Single-residue edits to a nanobody against bacterial ferredoxin

Target, ferredoxin: MLRQGTGRVADVPSPPPKEPLMHQLSSEMQACIRSCLDCYQHCQHMALTTCLEKGGDHVAPDHFRLMIDCAEACRAAAALMINHSPYHAEFCRLCAQICRDCAASCEELDGMEACVRACRQCAQACEAMAASP

Starting nanobody: QVQLVETGGGSVQAGDSLTLSCAASERIRGVYEIGWYRQVPGKEREPVAALEIGYSRTNYADSVEGRFTISRDNAKNTMYLRMSSLKPEDTAVYYCAAFRGRYSGGPSDYWGQGTQVTVSS

Predicted complex (target, then binder):
Amino acid sequence: MLRQGTGRVADVPSPPPKEPLMHQLSSEMQACIRSCLDCYQHCQHMALTTCLEKGGDHVAPDHFRLMIDCAEACRAAAALMINHSPYHAEFCRLCAQICRDCAASCEELDGMEACVRACRQCAQACEAMAASP
Amino acid sequence: QVQLVETGGGSVQAGDSLTLSCAASERIRGVYEIGWYRQVPGKEREPVAALEIGYSRTNYADSVEGRFTISRDNAKNTMYLRMSSLKPEDTAVYYCAAFRGRYSGGPSDYWGQGTQVTVSS
């Protein structure tokens, strides 16, 4: 019985499949996500603290709205990249334009240097992401 | 004191293109709009092009719409007026301007000294 009908063959388990590469965020995309979240934080935080406290041109309607627009765009761009959304590249192109506009507005105002830098870094990262096939 | 200096004017033929430059001696802060104006002797200075800071909205005089483009390179403290398809009617002294302090009662606006553009038939 054992020798004929029960010949034992030790099964070697197959190694587990590796995670598919297309579900991993590239280092470039991770850096872009971080730039977007950093810009979101700076724009929203400074709008609701620095700008409100300073008043005047810091709360000019177009400037303040642009700060909020930029915060929302950056948060959404980060989300679409995290989601692996096929819309991320096109949204990053728009996000980059909004960040450049926000940086230009902030450059005219005292005490907004951190927001200017964050917006420029985000715009540059988003432009590179938008150019990615 | 900040100075705006226009360059790039000159004499050209109808149909030619010119680009005017306006350089600031140092960074101007508080600007909500930049613009180009022109003046023909004996007439009032008239607006040609404007660029709002932030959303970057542009406005053009009807007579130059589609032919002229205003832009700014903030890194160089320079604004531009690209003029194409020039006509003899575009002959004028061109001035750049930076407008400041809309909501804070800020300082006076800045104006350049002007540059001549002459367009021959």
């Amino acid at each position: 019985m054992l020798r004929q009908g029960t010949g034992r063959v030790a099964d070697v388990p197959s190694p587990p499949p590796k995670e598919p590469l297309m579900h991993q965020l590239s280092s470039e995309m991770q850096a872009c996500i971080r730039s977007c979240l950093d810009c979101y934080q700076h724009c929203q935080h400074m709008a609701l603290t620095t700008c409100l406290e300073k008043g005047g041109d810091h709360v000019a309607p177009d400037h303040f709205r642009l700060m909020i627009d930029c915060a929302e765009a950056c948060r959404a761009a980060a989300a679409l990249m995290i989601n692996h959304s096929p819309y991320h590249a096109e949204f990053c192109r728009l996000c980059a334009q909004i960040c450049r506009d926000c940086a230009a507005s902030c450059e005219e105002l005292d005490g907004m240097e951190a927001c200017v830098r964050a917006c420029r870094q985000c715009a540059q990262a988003c432009e590179a992401m938008a150019a990615s096939p | 004191q900040v100075q705006l200096v226009e360059t790039g004017g000159g004499s050209v033929q109808a149909g030619d293109s010119l680009t005017l430059s306006c350089a600031a001696s140092e960074r101007i802060r508080g600007v909500y709009e930049i613009g180009w104006y022109r003046q023909v002797p004996g007439k009032e200075r008239e607006p040609v092009a404007a660029l709002e800071i932030g959303y970057s909205r542009t406005n053009y005089a009807d007579s130059v719409e589609g032919r002229f483009t205003i832009s700014r390179d903030n890194a160089k403290n320079t604004m531009y007026l690209r003029m194409s398809s020039l006509k003899p009617e575009d002959t004028a002294v061109y001035y750049c301007a930076a407008f400041r302090g809309r909501y804070s009662g800020g300082p006076s606006d800045y104006w350049g000294q002007g540059t001549q553009v002459t367009v021959s038939s």

The site was an acidic, mostly helical surface. Binder CDR1 lay along target E107 to D110, CDR2 faced target D62 to D69, D101 and A104, and CDR3 met target G56 and D57. Residues were numbered sequentially along each chain, not by an antibody scheme. All structures and outcomes were computed predictions, and experiments might show different effects on binding. Each candidate was compared with the parent sequence, the best design up to that point.

(1) Y55N changed a CDR2 tyrosine that rested against target D62, R65 and L66 and hydrogen-bonded to D69 and the L66 backbone. The candidate scored below the parent sequence. It had no reliable pose; asparagine was probably too short to span these partners.

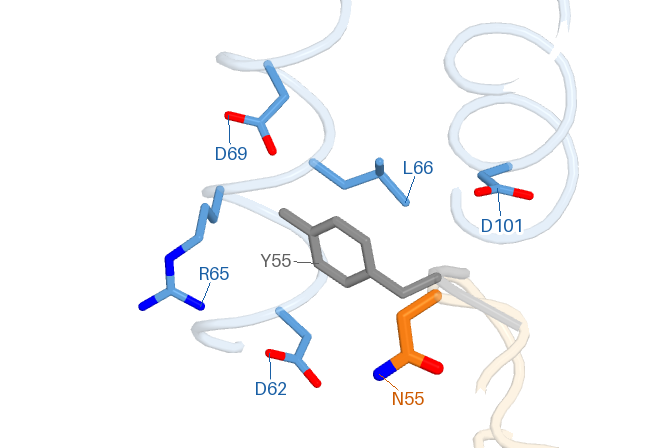
Y55N overlaid on the parent pose, with the old side chain gray, the new one orange, and target D62, R65, L66, D69 and D101 blue. The close-ups each come from a single predicted structure, whose polar contacts are dashed; only those that persist from model to model count as bonds in the text.

(2) V31H replaced a CDR1 valine whose backbone hydrogen-bonded to target E108. This candidate ranked lower. Its placement was uncertain, and the larger ring may have displaced that stretch of backbone.

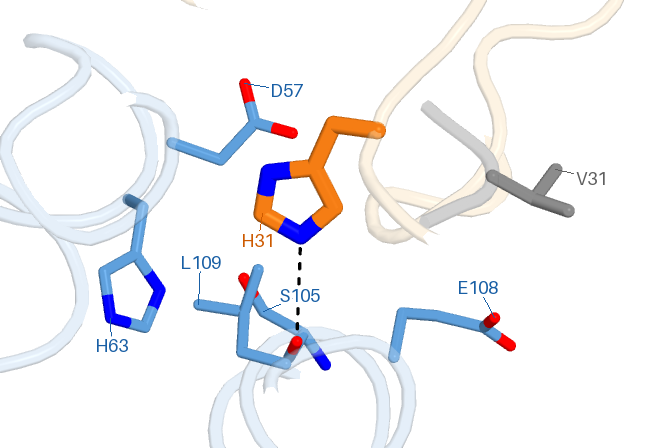
V31H with target D57, H63, S105, E108 and L109.

(3) G54N added a side chain to a CDR2 glycine that only grazed target L66, D101 and S105. The result was inferior by the score. No dependable pose emerged, perhaps because the loop needed glycine's small size or backbone freedom.

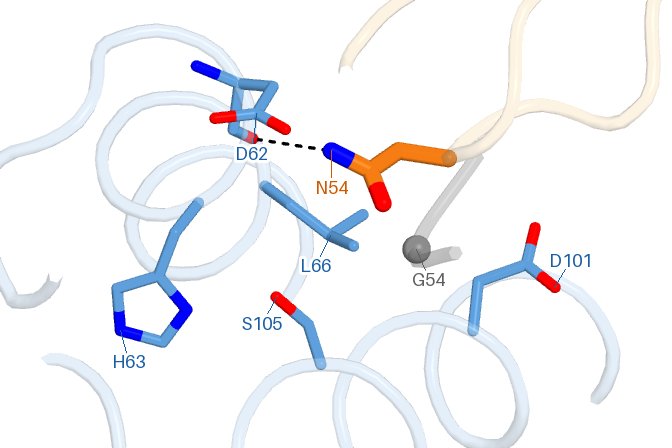
G54N with target D62, H63, L66, D101 and S105.

(4) G30H altered a CDR1 glycine that hydrogen-bonded through its backbone to target E108. The candidate scored above the parent sequence and replaced it. H30 kept those bonds, lay against target D57 and L109, and hydrogen-bonded to D57, while binder I53 gained packing on target E108. The ring apparently filled vacant space, offering both a polar partner for the carboxylate and a surface for the leucine.

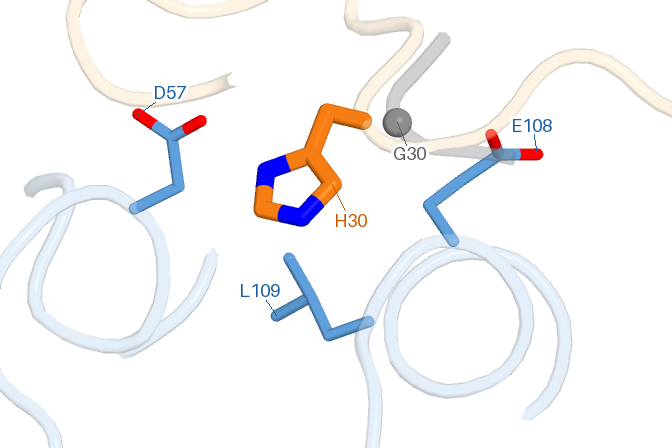
G30H with target D57, E108 and L109.

(5) I53L exchanged a CDR2 isoleucine, then resting on target E108, for its isomer. It ranked far lower. The complex could not be placed with confidence. Since size and hydrophobicity were preserved, isoleucine's branching next to the backbone may have mattered.

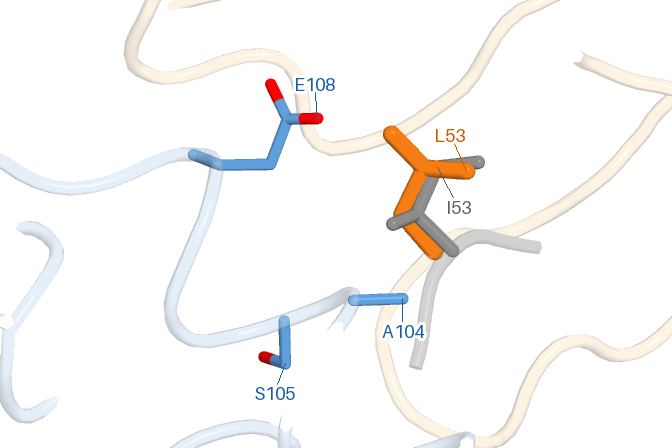
I53L with target A104, S105 and E108.

(6) Y55Q put glutamine in place of the tyrosine that lay against target D62 and L66 and hydrogen-bonded to D69. The candidate scored far below the parent sequence. Its pose was unreliable, suggesting that an amide, even on a longer arm, could not stand in for the phenol ring.

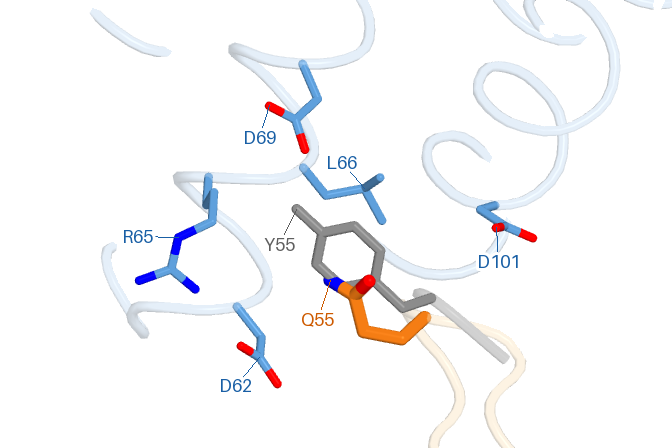
Y55Q overlaid on the parent pose, with target D62, R65, L66, D69 and D101.

(7) Y32R replaced a CDR1 tyrosine that had no persistent target contact. Superior by the score, this candidate became the parent sequence. R32 only brushed target D62, H63 and S105, and binder V31 gained packing on target E108. These slight contacts did not fully explain the gain, although positive charge plausibly suited the acidic surface.

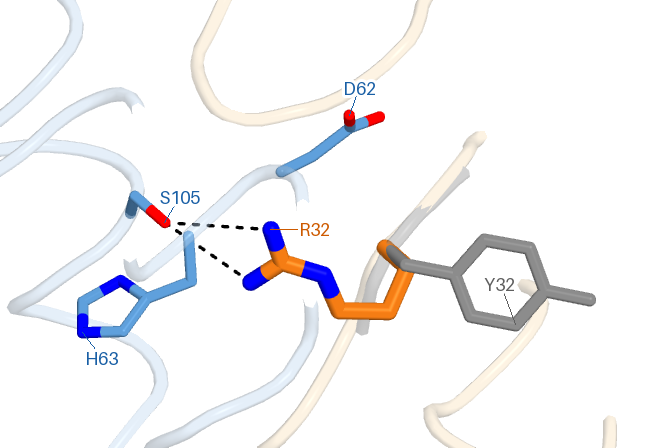
Y32R with target D62, H63 and S105.

(8) Y103S shortened a CDR3 tyrosine that sat against target G56 and D57 and made a backbone hydrogen bond to D57. The candidate ranked about level with the parent sequence and was not carried forward. S103 retained that bond and the G56 contact, but packing on D57 was lost, as was that of binder V31 on target E108. The backbone seemed to matter more here than the ring.

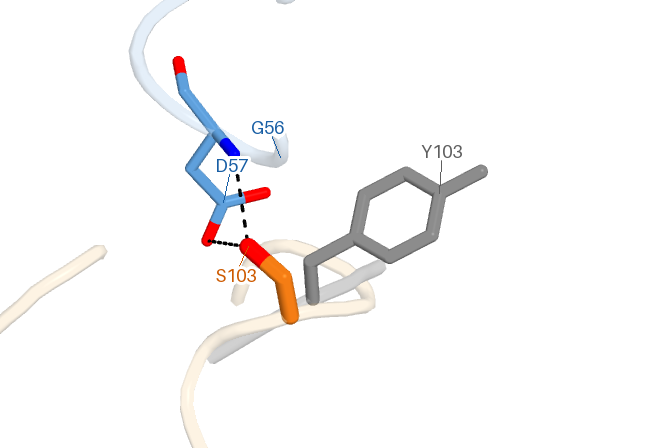
Y103S with target G56 and D57.

(9) Y55R introduced a positive charge where tyrosine contacted target D62, R65 and L66 and hydrogen-bonded to D69 and the L66 backbone. It was far inferior by the score. No trustworthy pose was found. Despite the nearby aspartates, a flexible cation presumably could not reproduce the ring's fit, and target R65 may have repelled it.

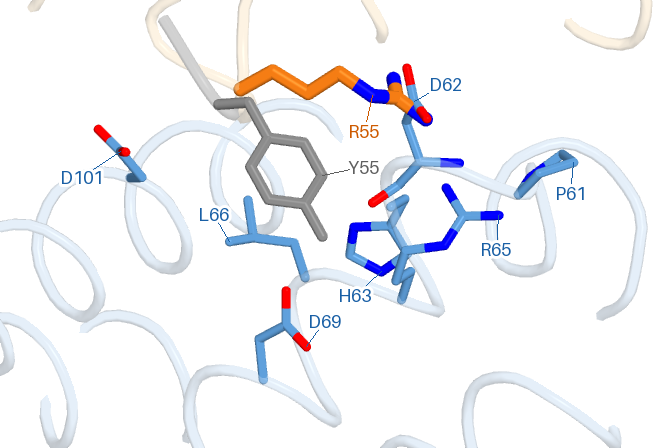
Y55R overlaid on the parent pose, with target P61, D62, H63, R65, L66, D69 and D101.

(10) Y55W substituted a larger aromatic for the same tyrosine, with its contacts to target D62, R65, L66 and D69. The candidate ranked far lower. Its position on the target was unresolved. Aromaticity alone appeared insufficient, as the indole was bulkier and lacked tyrosine's hydroxyl.

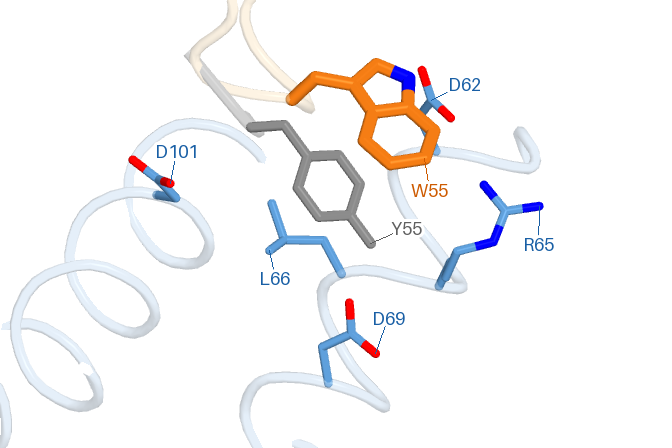
Y55W overlaid on the parent pose, with target D62, R65, L66, D69 and D101.

(11) I53H placed a polar ring where isoleucine now made only light contact with target A104 and E108. The score fell far below that of the parent sequence. There was no reliable pose. Such light contacts hardly explained the drop; like leucine, histidine lacked the branching that may have shaped CDR2.

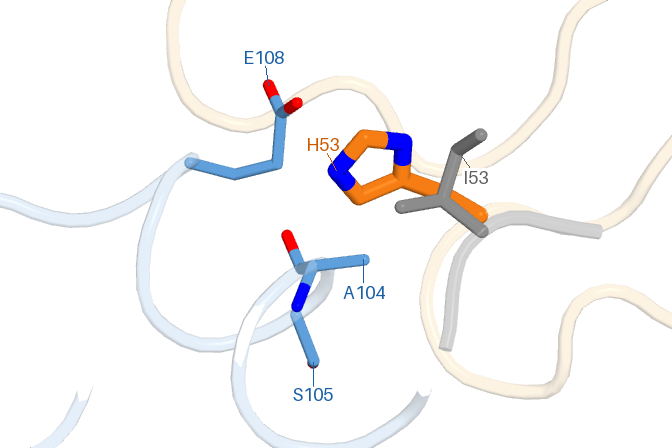
I53H overlaid on the parent pose, with target A104, S105 and E108.

(12) E52R reversed the charge of a CDR2 glutamate that sat close to the like-charged target D62. The candidate ranked higher and was adopted as the parent sequence. R52 formed a salt bridge with D62, while binder R57 lost its own. Binder S56 now bonded to target D101 through its backbone instead of its side chain, and binder R27 no longer packed on target E107. Turning repulsion into attraction probably outweighed these losses.

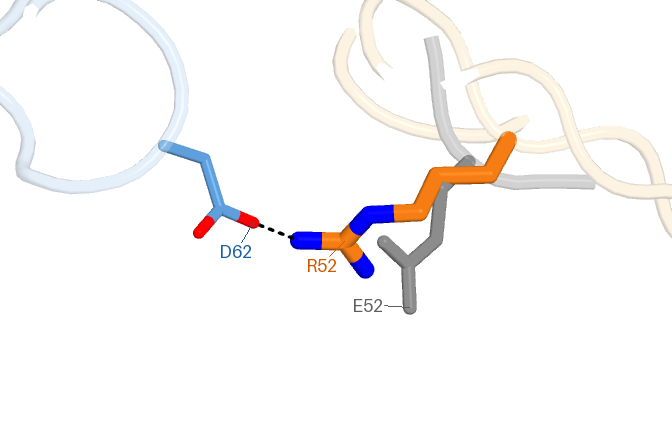
E52R with target D62.

(13) R29K changed a CDR1 arginine that formed a salt bridge with target D110 and hydrogen-bonded to the backbone of E108 and L109. The score was essentially unchanged, and the parent sequence was retained. K29 kept the salt bridge and lay against E108 but lost the hydrogen bonds, suggesting that charge was the main contribution.

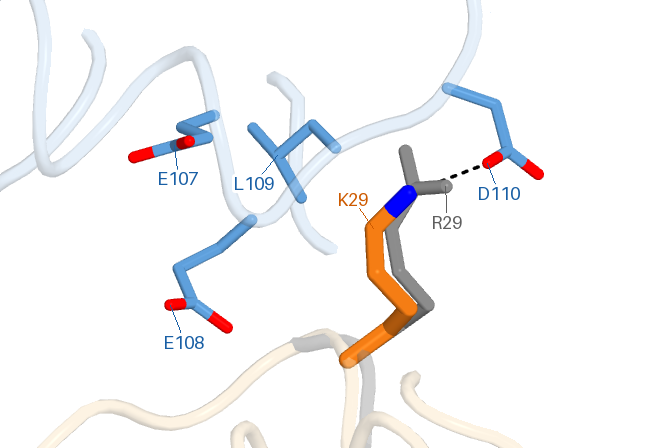
R29K with target E107, E108, L109 and D110.

(14) Y55T put a small hydroxyl-bearing residue in place of the tyrosine spanning target D62, R65, L66 and D69. This candidate was far inferior by the score. Its pose was uncertain. Together, the edits here implied that the site needed both a ring of tyrosine's size and a hydroxyl at its tip.

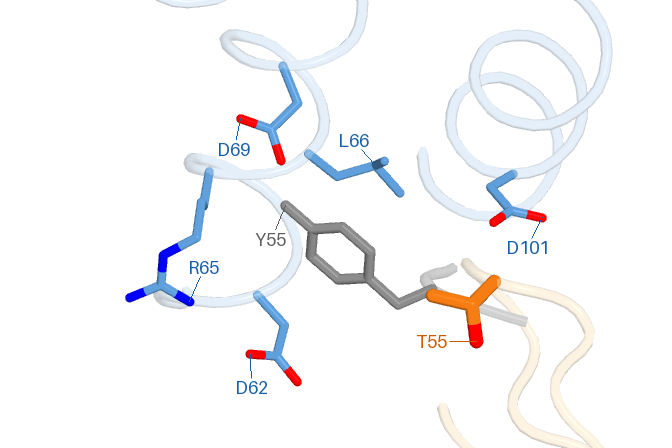
Y55T overlaid on the parent pose, with target D62, R65, L66, D69 and D101.

(15) S104H enlarged a CDR3 serine whose backbone hydrogen-bonded to target D57. It scored far below the parent sequence. H104 made no lasting target contact, binder R102 and Y103 lost their backbone bonds to D57, and Y103 left target G56. The ring probably disturbed the loop, pulling this whole segment away.

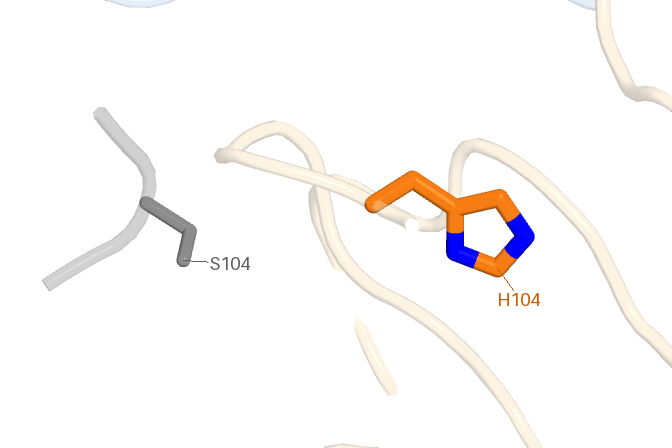
S104H, with the parent binder overlaid on the new pose and no target residue near enough to draw.

The best design was candidate 12, which carried G30H, Y32R and E52R. It ranked far higher than the starting nanobody, and its interface was predicted with confidence.

Final nanobody: QVQLVETGGGSVQAGDSLTLSCAASERIRHVREIGWYRQVPGKEREPVAALRIGYSRTNYADSVEGRFTISRDNAKNTMYLRMSSLKPEDTAVYYCAAFRGRYSGGPSDYWGQGTQVTVSS

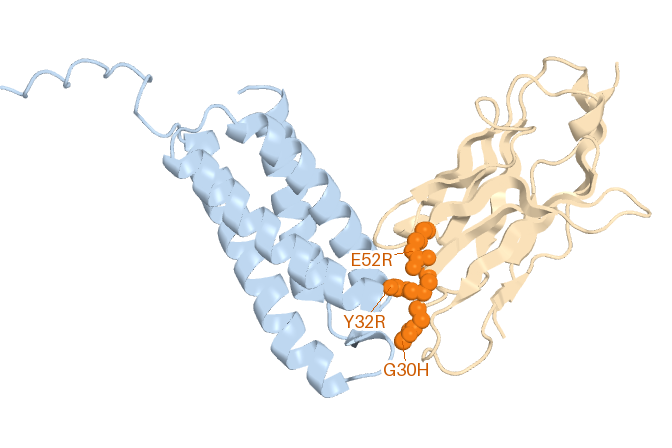
The final complex, with the target pale blue, the binder pale orange, and side chains differing from the start as orange spheres.

The predictions favored a binder that met this acidic surface with positive charge: R52 against target D62, arginine or lysine at 29 against target D110, and R32, which hydrogen-bonded to target S105 in the final model. Binder R27 and R72 also paired with target E107 and E108, respectively, but were not varied. Histidine was favored at binder position 30, bridging target D57 and L109, with the backbones of H30 and V31 holding target E108. CDR2 preferred its original G54, β-branched I53 near target A104, and Y55 across the target's D62 to D69 helix. In CDR3, backbone bonds from positions 102 to 104 to target D57 were best kept with a small serine at 104, whereas 103 accepted tyrosine or serine. The predictions disfavored an acid facing target D62, added bulk at binder positions 31, 54 and 104, and every tested replacement of I53 or Y55, including the conservative ones.